Scientist: What surface does this binder cover on its target, an HTH merR-type domain-containing protein from Mycobacteriales?

Target: MAPVNDLELTLSQARTREPPMLTIGEVARRSGVAATTLRYYEQIGLLPAPIRLGGQRRYDEAVLSRLEVIALCKTAGFALDEIQRLFADDAPGRPASRALARAKLAQIDAQLESLARARAVIEWGMRCTCPSIDACTCGIHPTRPAPVGPDVRSARRF

Starting binder: GKLLDDFFDKFDDEDDEFDNFFFQMMKEMDDFKNHGTYSISQIRDLLRKFEREFYRLLKKHGDEYSEEDIEELVEELVDEFYKFLLQ

Modelled complex:
């Protein structure tokens, strides 16, 4: 009759022969995604349900690649619901994904234009040598066509 | 953080109160993030709500946690709250 310790060693050896499976804490550490966020991603369908061993979530290493893609989408400015739509689109040519990308690019272009205008205002202000904002006679906005007549409005110093 | 990660390893999904709390917290934060504009007072009110509820749940269900452990877990939750909103 084998001792209980021999059975425990046999079960331990069997576990070491199977592919490694990550706990939620190991996924969080390796991906930088908090465990609360990982559970939320599962619940909203952004991650597939992991298997359970003894009640604990166990993940295939493939989850790390999926989290990297999610992170890239977030860097691009997609909300989680948009990312869900990107993952769900398997139609030929992926037309919904292309539409989302076009909309995101339009949003990014508008932001770039807004930032470019802000930058131009500051650059114009830095070139101004007037003694104060109230005494400024420079007048010309660097990103707009010159006014037809003289600019009579005082510009603020930056 | 490590303590909160260890918490999730111990308190499995079968405790419906914690699972429901974390789901509602994350859903509210996700909805809040997508709203577009919010004030400092709105962020503070949302955070206080989650802090109080998590603290209450830990006291109720966390017999193995000292008061110091509970405070640290709540602090780690606060960190995850801000991390989610800012990314």
């Amino acid at each position: 009759m084998a001792p209980v310790n021999d059975l425990e060693l046999t079960l331990s050896q069997a576990r070491t022969r199977e592919p490694p499976m990550l706990t939620i804490g190991e996924v969080a550490r390796r991906s930088g995604v908090a465990a609360t966020t990982l559970r939320y991603y599962e619940q909203i369908g952004l991650l597939p349900a992991p298997i359970r061993l003894g009640g604990q979530r166990r993940y295939d290493e493939a989850v790390l690649s999926r989290l990297e893609v999610i992170a890239l989408c977030k860097t691009a400015g997609f909300a989680l619901d948009e990312i869900q739509r990107l993952f769900a689109d398997d139609a030929p040519g992926r037309p919904a994904s292309r539409a989302l990308a076009r909309a995101k690019l339009a949003q990014i272009d508008a932001q770039l234009e807004s930032l470019a205008r802000a930058r131009a205002v500051i650059e114009w202000g830095m070139r101004c040598t007037c003694p104060s904002i109230d005494a400024c006679t420079c007048g010309i906005h660097p990103t707009r066509p010159a006014p037809v007549g003289p600019d009579v409005r005082s510009a603020r110093r930056f | 953080g490590k303590l909160l990660d260890d918490f999730f390893d111990k308190f499995d999904d079968e405790d419906d109160e914690f699972d429901n709390f974390f789901f509602q917290m994350m859903k509210e934060m996700d909805d809040f993030k997508n709203h577009g504009t919010y004030s400092i007072s709105q962020i503070r009110d949302l955070l206080r709500k989650f802090e109080r509820e998590f603290y209450r749940l830990l006291k109720k269900h966390g017999d193995e946690y000292s008061e110091e452990d509970i405070e640290e877990l709540v602090e780690e939750l606060v960190d995850e709250f801000y991390k989610f909103l800012l990314q």

Colleague: Mainly the target's helix running from Ala35 to Gln43, along with nearby Arg52, Arg57, Lys74 and Leu80. The structures, and each change's effect on binding, are computed predictions rather than measurements.

Scientist: The starting binder is our reference. Round one is E80F+K83Y. Its Glu80 touches target Ala34 and hydrogen-bonds to Thr36, while Lys83 has no steady partner.

Colleague: The pair is predicted to weaken binding sharply, leaving no reliable pose. Phenylalanine cannot make that hydrogen bond, though the tyrosine could also matter.

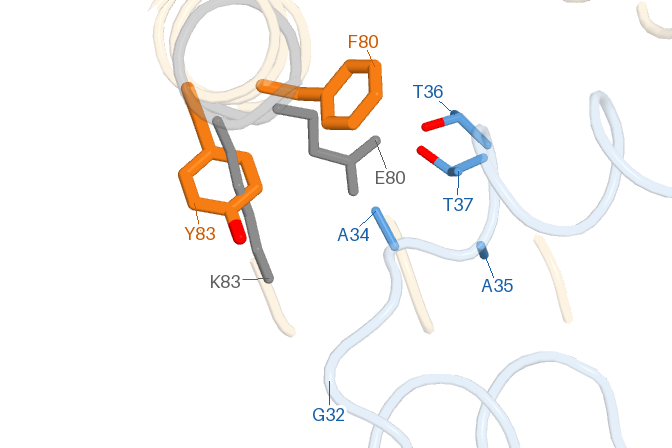
E80F+K83Y near target Ala34 and Thr36, with old side chains gray, new ones orange and target residues blue. In every panel, a dashed line is a polar contact in that particular model; the description keeps to bonds found in a majority of the models.

Scientist: What about D5A+F8M? Binder Asp5 grazes target Gly25, Ala28 and Ala35, and Phe8 rests against Ala35, Thr36 and Arg39.

Colleague: Predicted binding is essentially unchanged, so the reference stays. Met8 keeps those contacts and adds target Ile24, suggesting that a flexible hydrophobic chain can replace the ring.

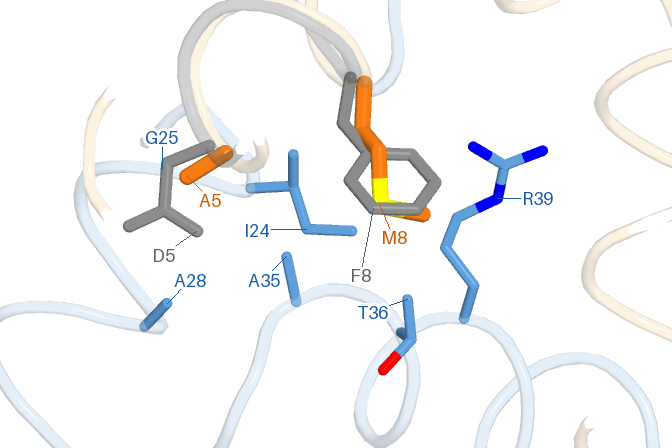
D5A+F8M near target Ile24, Ala35, Thr36 and Arg39.

Scientist: E80D+K83E shortens the binder acid beside target Thr36 and reverses the charge of uncontacted Lys83.

Colleague: That makes little predicted difference and is not kept. Asp80 still hydrogen-bonds to Thr36, which may compensate for some packing lost along the binder's second helix.

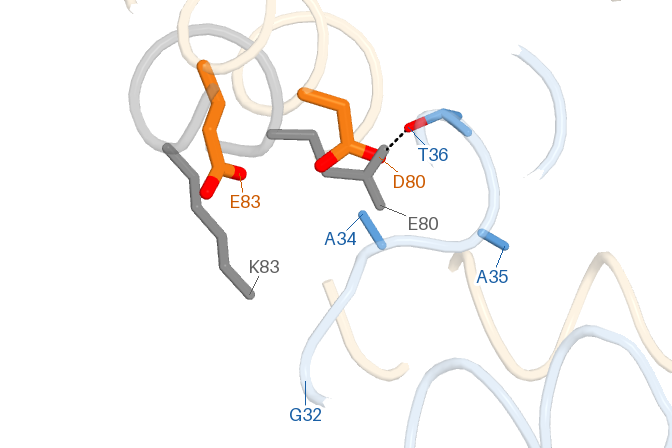
E80D+K83E near target Ala34 and Thr36.

Scientist: And K27T+E80S? Binder Lys27 only brushes target Tyr40, and Glu80 has its bond to Thr36.

Colleague: These are predicted to weaken binding greatly, and the placement becomes uncertain. Target Thr36 sits near a helix's amino end, where negative charge is often favorable. Serine may be too short and neutral, but Thr27 could share the blame.

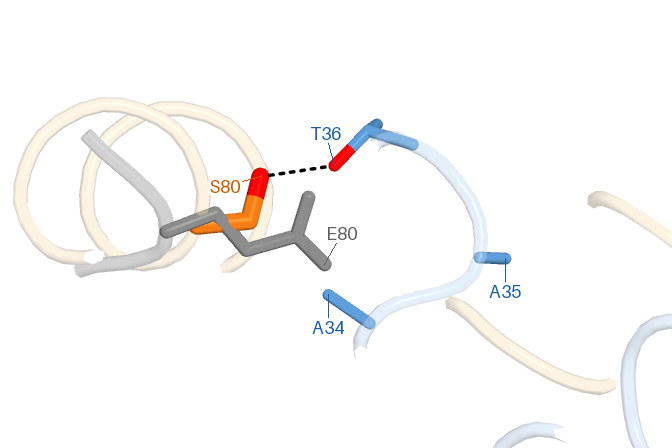
E80S near target Ala34, Ala35 and Thr36.

Scientist: In D19Q+F23L, binder Asp19 starts with a salt bridge to target Arg39 and a hydrogen bond to Gln43. Phe23 lies against Tyr40 and Gln43.

Colleague: Much weaker binding is predicted, with no dependable pose. Losing either the charge pair or the aromatic face could account for it.

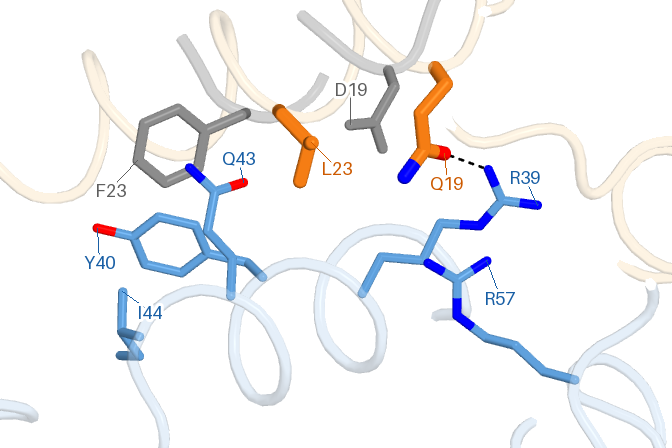
D19Q+F23L near target Arg39, Tyr40 and Gln43.

Scientist: F23V+E80V puts valine at the binder positions facing target Tyr40 and Thr36.

Colleague: This is predicted to weaken binding severely, and no pose is trustworthy. Valine offers neither a broad ring nor a hydrogen-bonding side chain, and it favors helices poorly.

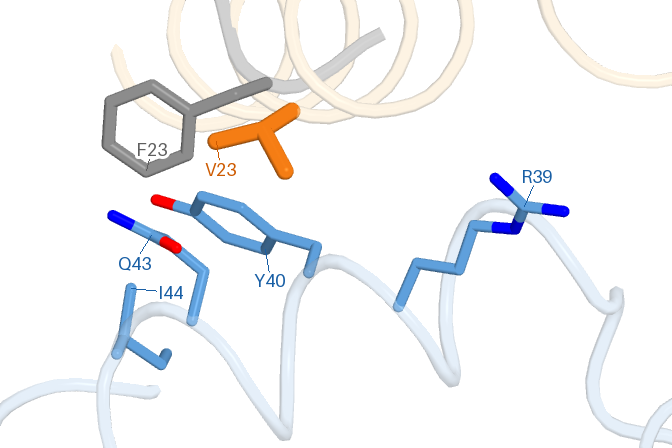
F23V near target Tyr40 and Gln43.

Scientist: How does D30S+Q87M fare? Binder Asp30 touches and hydrogen-bonds to target Tyr40, and Gln87 does likewise with Lys74.

Colleague: Predicted binding weakens steeply, without a settled pose. Serine may not reach the tyrosine and methionine is a poor partner for lysine, so both polar links may go.

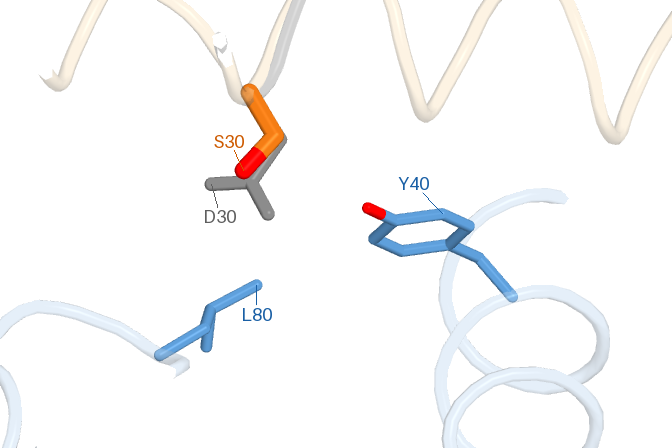
D30S, laid onto the reference pose, near target Tyr40 and Leu80.

Scientist: F23L+E80Q makes closer substitutions opposite target Tyr40 and Thr36.

Colleague: It too is predicted to weaken binding greatly, with the pose unresolved. Glutamine keeps glutamate's size without its charge, but Leu23 also appears in round five, so I can't single out the charge.

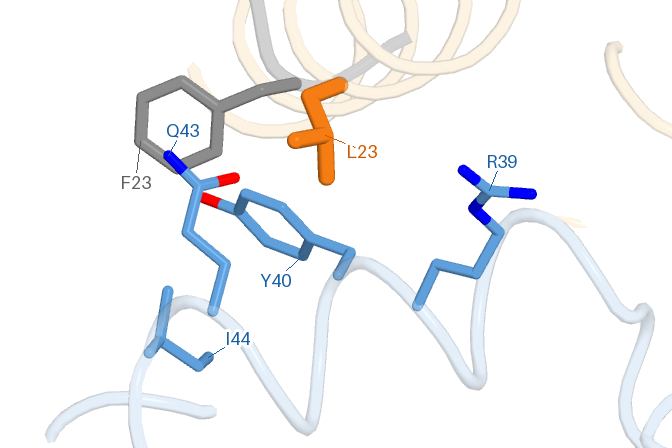
F23L near target Tyr40 and Gln43.

Scientist: With M25Y+K27L, the old binder residues only skim target Thr36 and Tyr40, respectively.

Colleague: The pair is predicted to weaken binding, and the pose is doubtful. Such light contacts don't explain that, although a bulky tyrosine might disturb the binder's own packing.

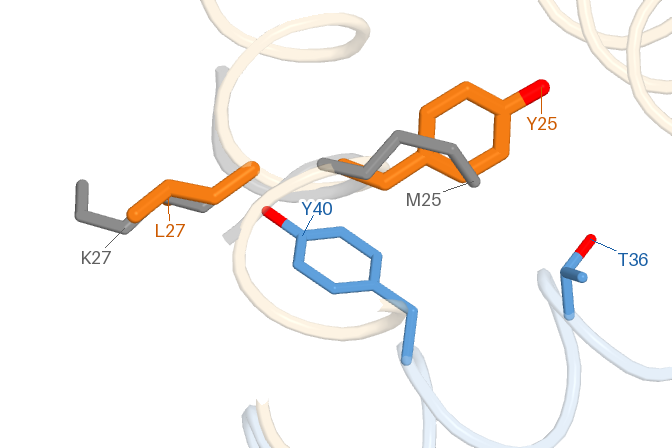
M25Y+K27L near target Thr36 and Tyr40.

Scientist: Next is F8M+D9E. Binder Phe8 covers target Ala35, Thr36 and Arg39, and Asp9 has a backbone hydrogen bond with Gln56.

Colleague: Together they are predicted to strengthen binding and become the reference. Met8 preserves the packing, while Glu9 hydrogen-bonds to target Thr23 and touches Ile24. Binder Asp5 also settles against target Ala28 and bonds to the Ala35 backbone. Since Met8 brings no gain in round two, glutamate's longer reach is the likelier cause, though it isn't isolated.

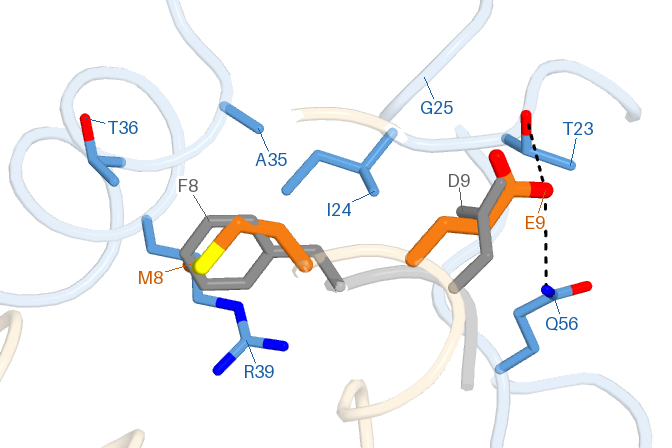
F8M+D9E near target Thr23, Ile24, Ala35 and Gln56.

Scientist: What of D16E+E75K, where neither binder residue steadily contacts the target?

Colleague: They are predicted to strengthen binding, so both carry forward. Neither new residue finds a partner. Binder Asp13 now forms salt bridges with target Arg52 and Arg57, while binder Phe11 and Asp12 lose backbone hydrogen bonds to target Arg39 and Arg52. The effect seems indirect, perhaps a shift in that binder loop.

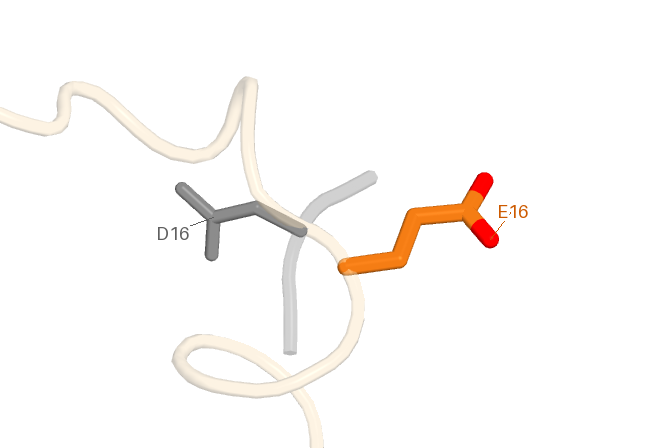
D16E, with no target residue close enough to draw.

Scientist: Then F81Q+Q87N. Binder Phe81 has no steady target contact, and Gln87 hydrogen-bonds to target Lys74.

Colleague: The predicted binding strengthens, making this the reference. Gln81 merely grazes target Thr36, and Asn87 only brushes Lys74. The contacts don't explain the gain, but that hydrogen bond looks dispensable.

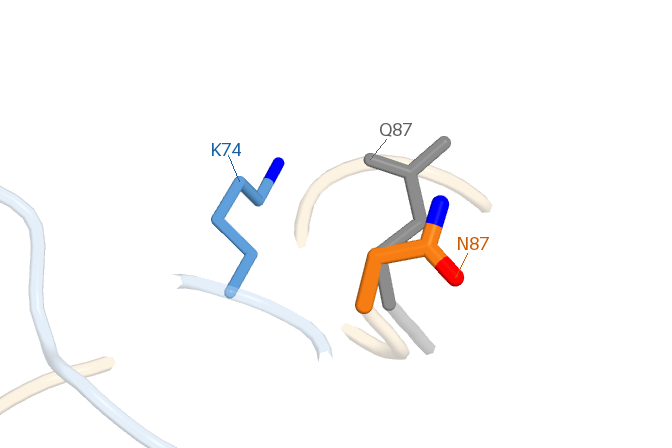
Q87N near target Lys74.

Scientist: Consider D13P+K33E. Binder Asp13 pairs with target Arg52 and Arg57, while Lys33 sits near the like-charged Lys74.

Colleague: That is predicted to weaken binding substantially. Pro13 hardly reaches Arg52, Glu33 touches target Arg156, and binder Glu80 loses its bond to target Thr36. The missing salt bridges and a stiffer loop probably outweigh any relief from repulsion.

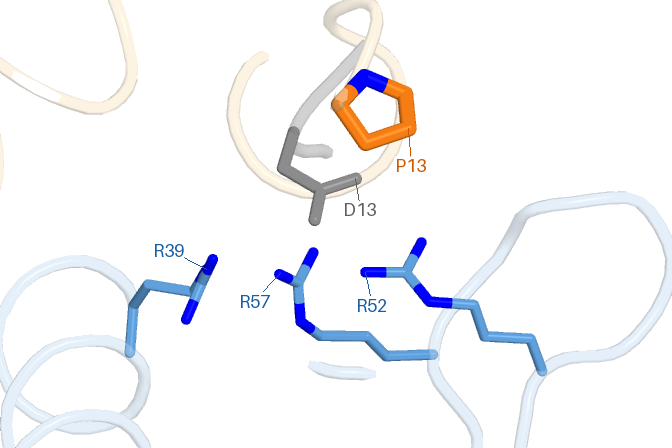
D13P near target Arg39, Arg52 and Arg57.

Scientist: D30W+K33R replaces the binder aspartate bonded to target Tyr40 and the lysine near Lys74.

Colleague: Predicted binding is far weaker. Trp30 lies against target Tyr40 and Leu80 without the hydrogen bond, Arg33 retains the repulsion, and binder Met26 loses target Thr37. With round seven, this suggests the tyrosine prefers an acidic partner to extra bulk.

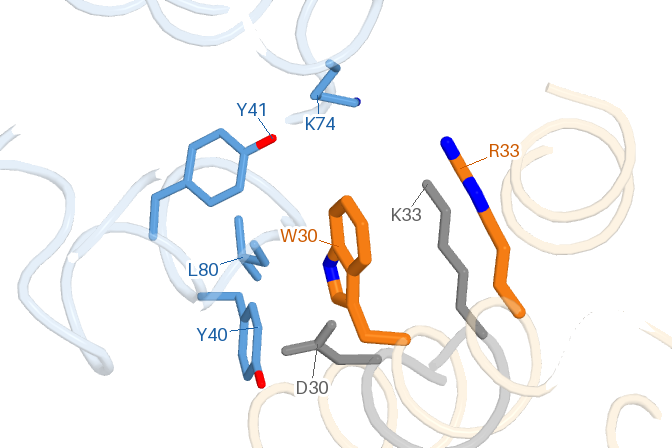
D30W+K33R near target Tyr40, Lys74 and Leu80.

Scientist: And E9F+D12K? Binder Glu9 hydrogen-bonds to target Thr23 and the Gly25 backbone. Asp12 holds target Arg57 through a salt bridge and a backbone bond.

Colleague: These are predicted to weaken binding. Phe9 touches target Thr23 and Gln56 without those hydrogen bonds, and Lys12 brings positive charge near Arg39. This polar, arginine-rich patch probably prefers the acids.

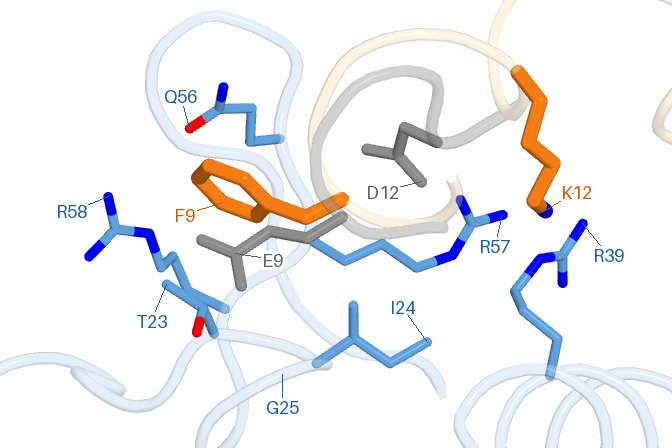
E9F+D12K near target Thr23, Gly25, Arg39 and Arg57.

Scientist: In L4Y+D19Y, binder Leu4 starts by grazing target Thr36, and Asp19 has its salt bridge to Arg39.

Colleague: The combination is predicted to weaken binding considerably. Tyr4 still only grazes Thr36, Tyr19 rests on target Gln43, and binder Asp5 loses target Ala28 and Ala35. As in round five, removing the acid opposite Arg39 is a plausible cause.

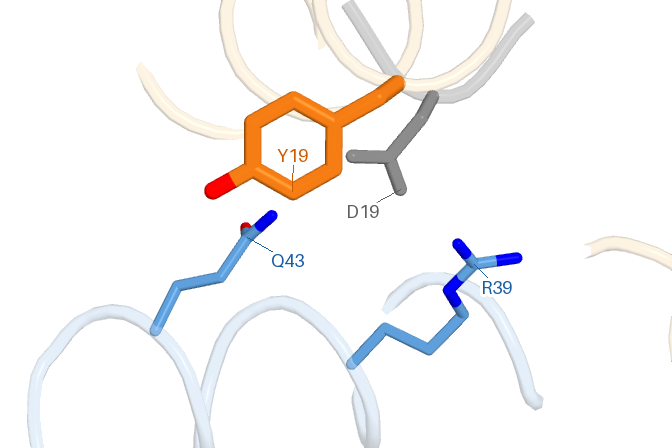
D19Y near target Arg39 and Gln43.

Scientist: Which design comes out best overall?

Colleague: The one from round twelve, carrying F8M+D9E+D16E+E75K+F81Q+Q87N. It has a confidently modelled interface and is predicted to bind far more strongly than the starting binder.

Final binder: GKLLDDFMEKFDDEDEEFDNFFFQMMKEMDDFKNHGTYSISQIRDLLRKFEREFYRLLKKHGDEYSEEDIEELVKELVDEQYKFLLN

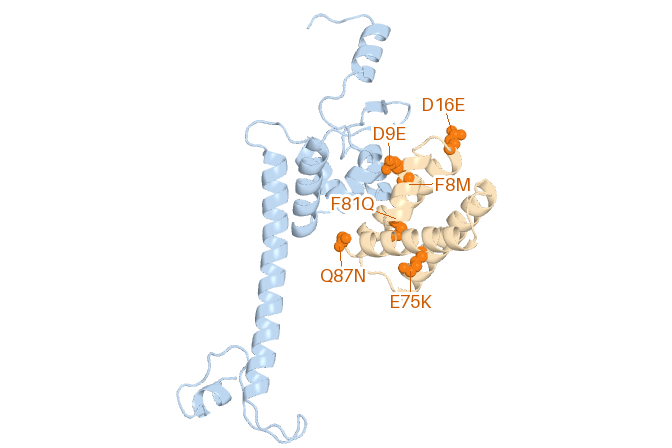
The final complex, with the target pale blue, the binder pale orange and changed side chains as orange spheres.

Scientist: So what does this target want from a binder?

Colleague: The predictions favor hydrophobic packing along its helix, surrounded by acids. Binder Met8, Phe22, Phe23 and Met26 cover the target between Ala35 and Gln43, and binder Phe84 meets target Leu80. Acids at binder positions 12, 13 and 19 face the target's arginines. Binder Glu9 reaches target Thr23, Asp30 bonds to Tyr40, and either glutamate or aspartate at 80 suits Thr36.

The predictions disfavor shrinking binder Phe23, replacing those acids with neutral or bulky residues, and putting positive charge near the target's arginines. Because every change comes paired with another, these preferences for individual positions remain inferences.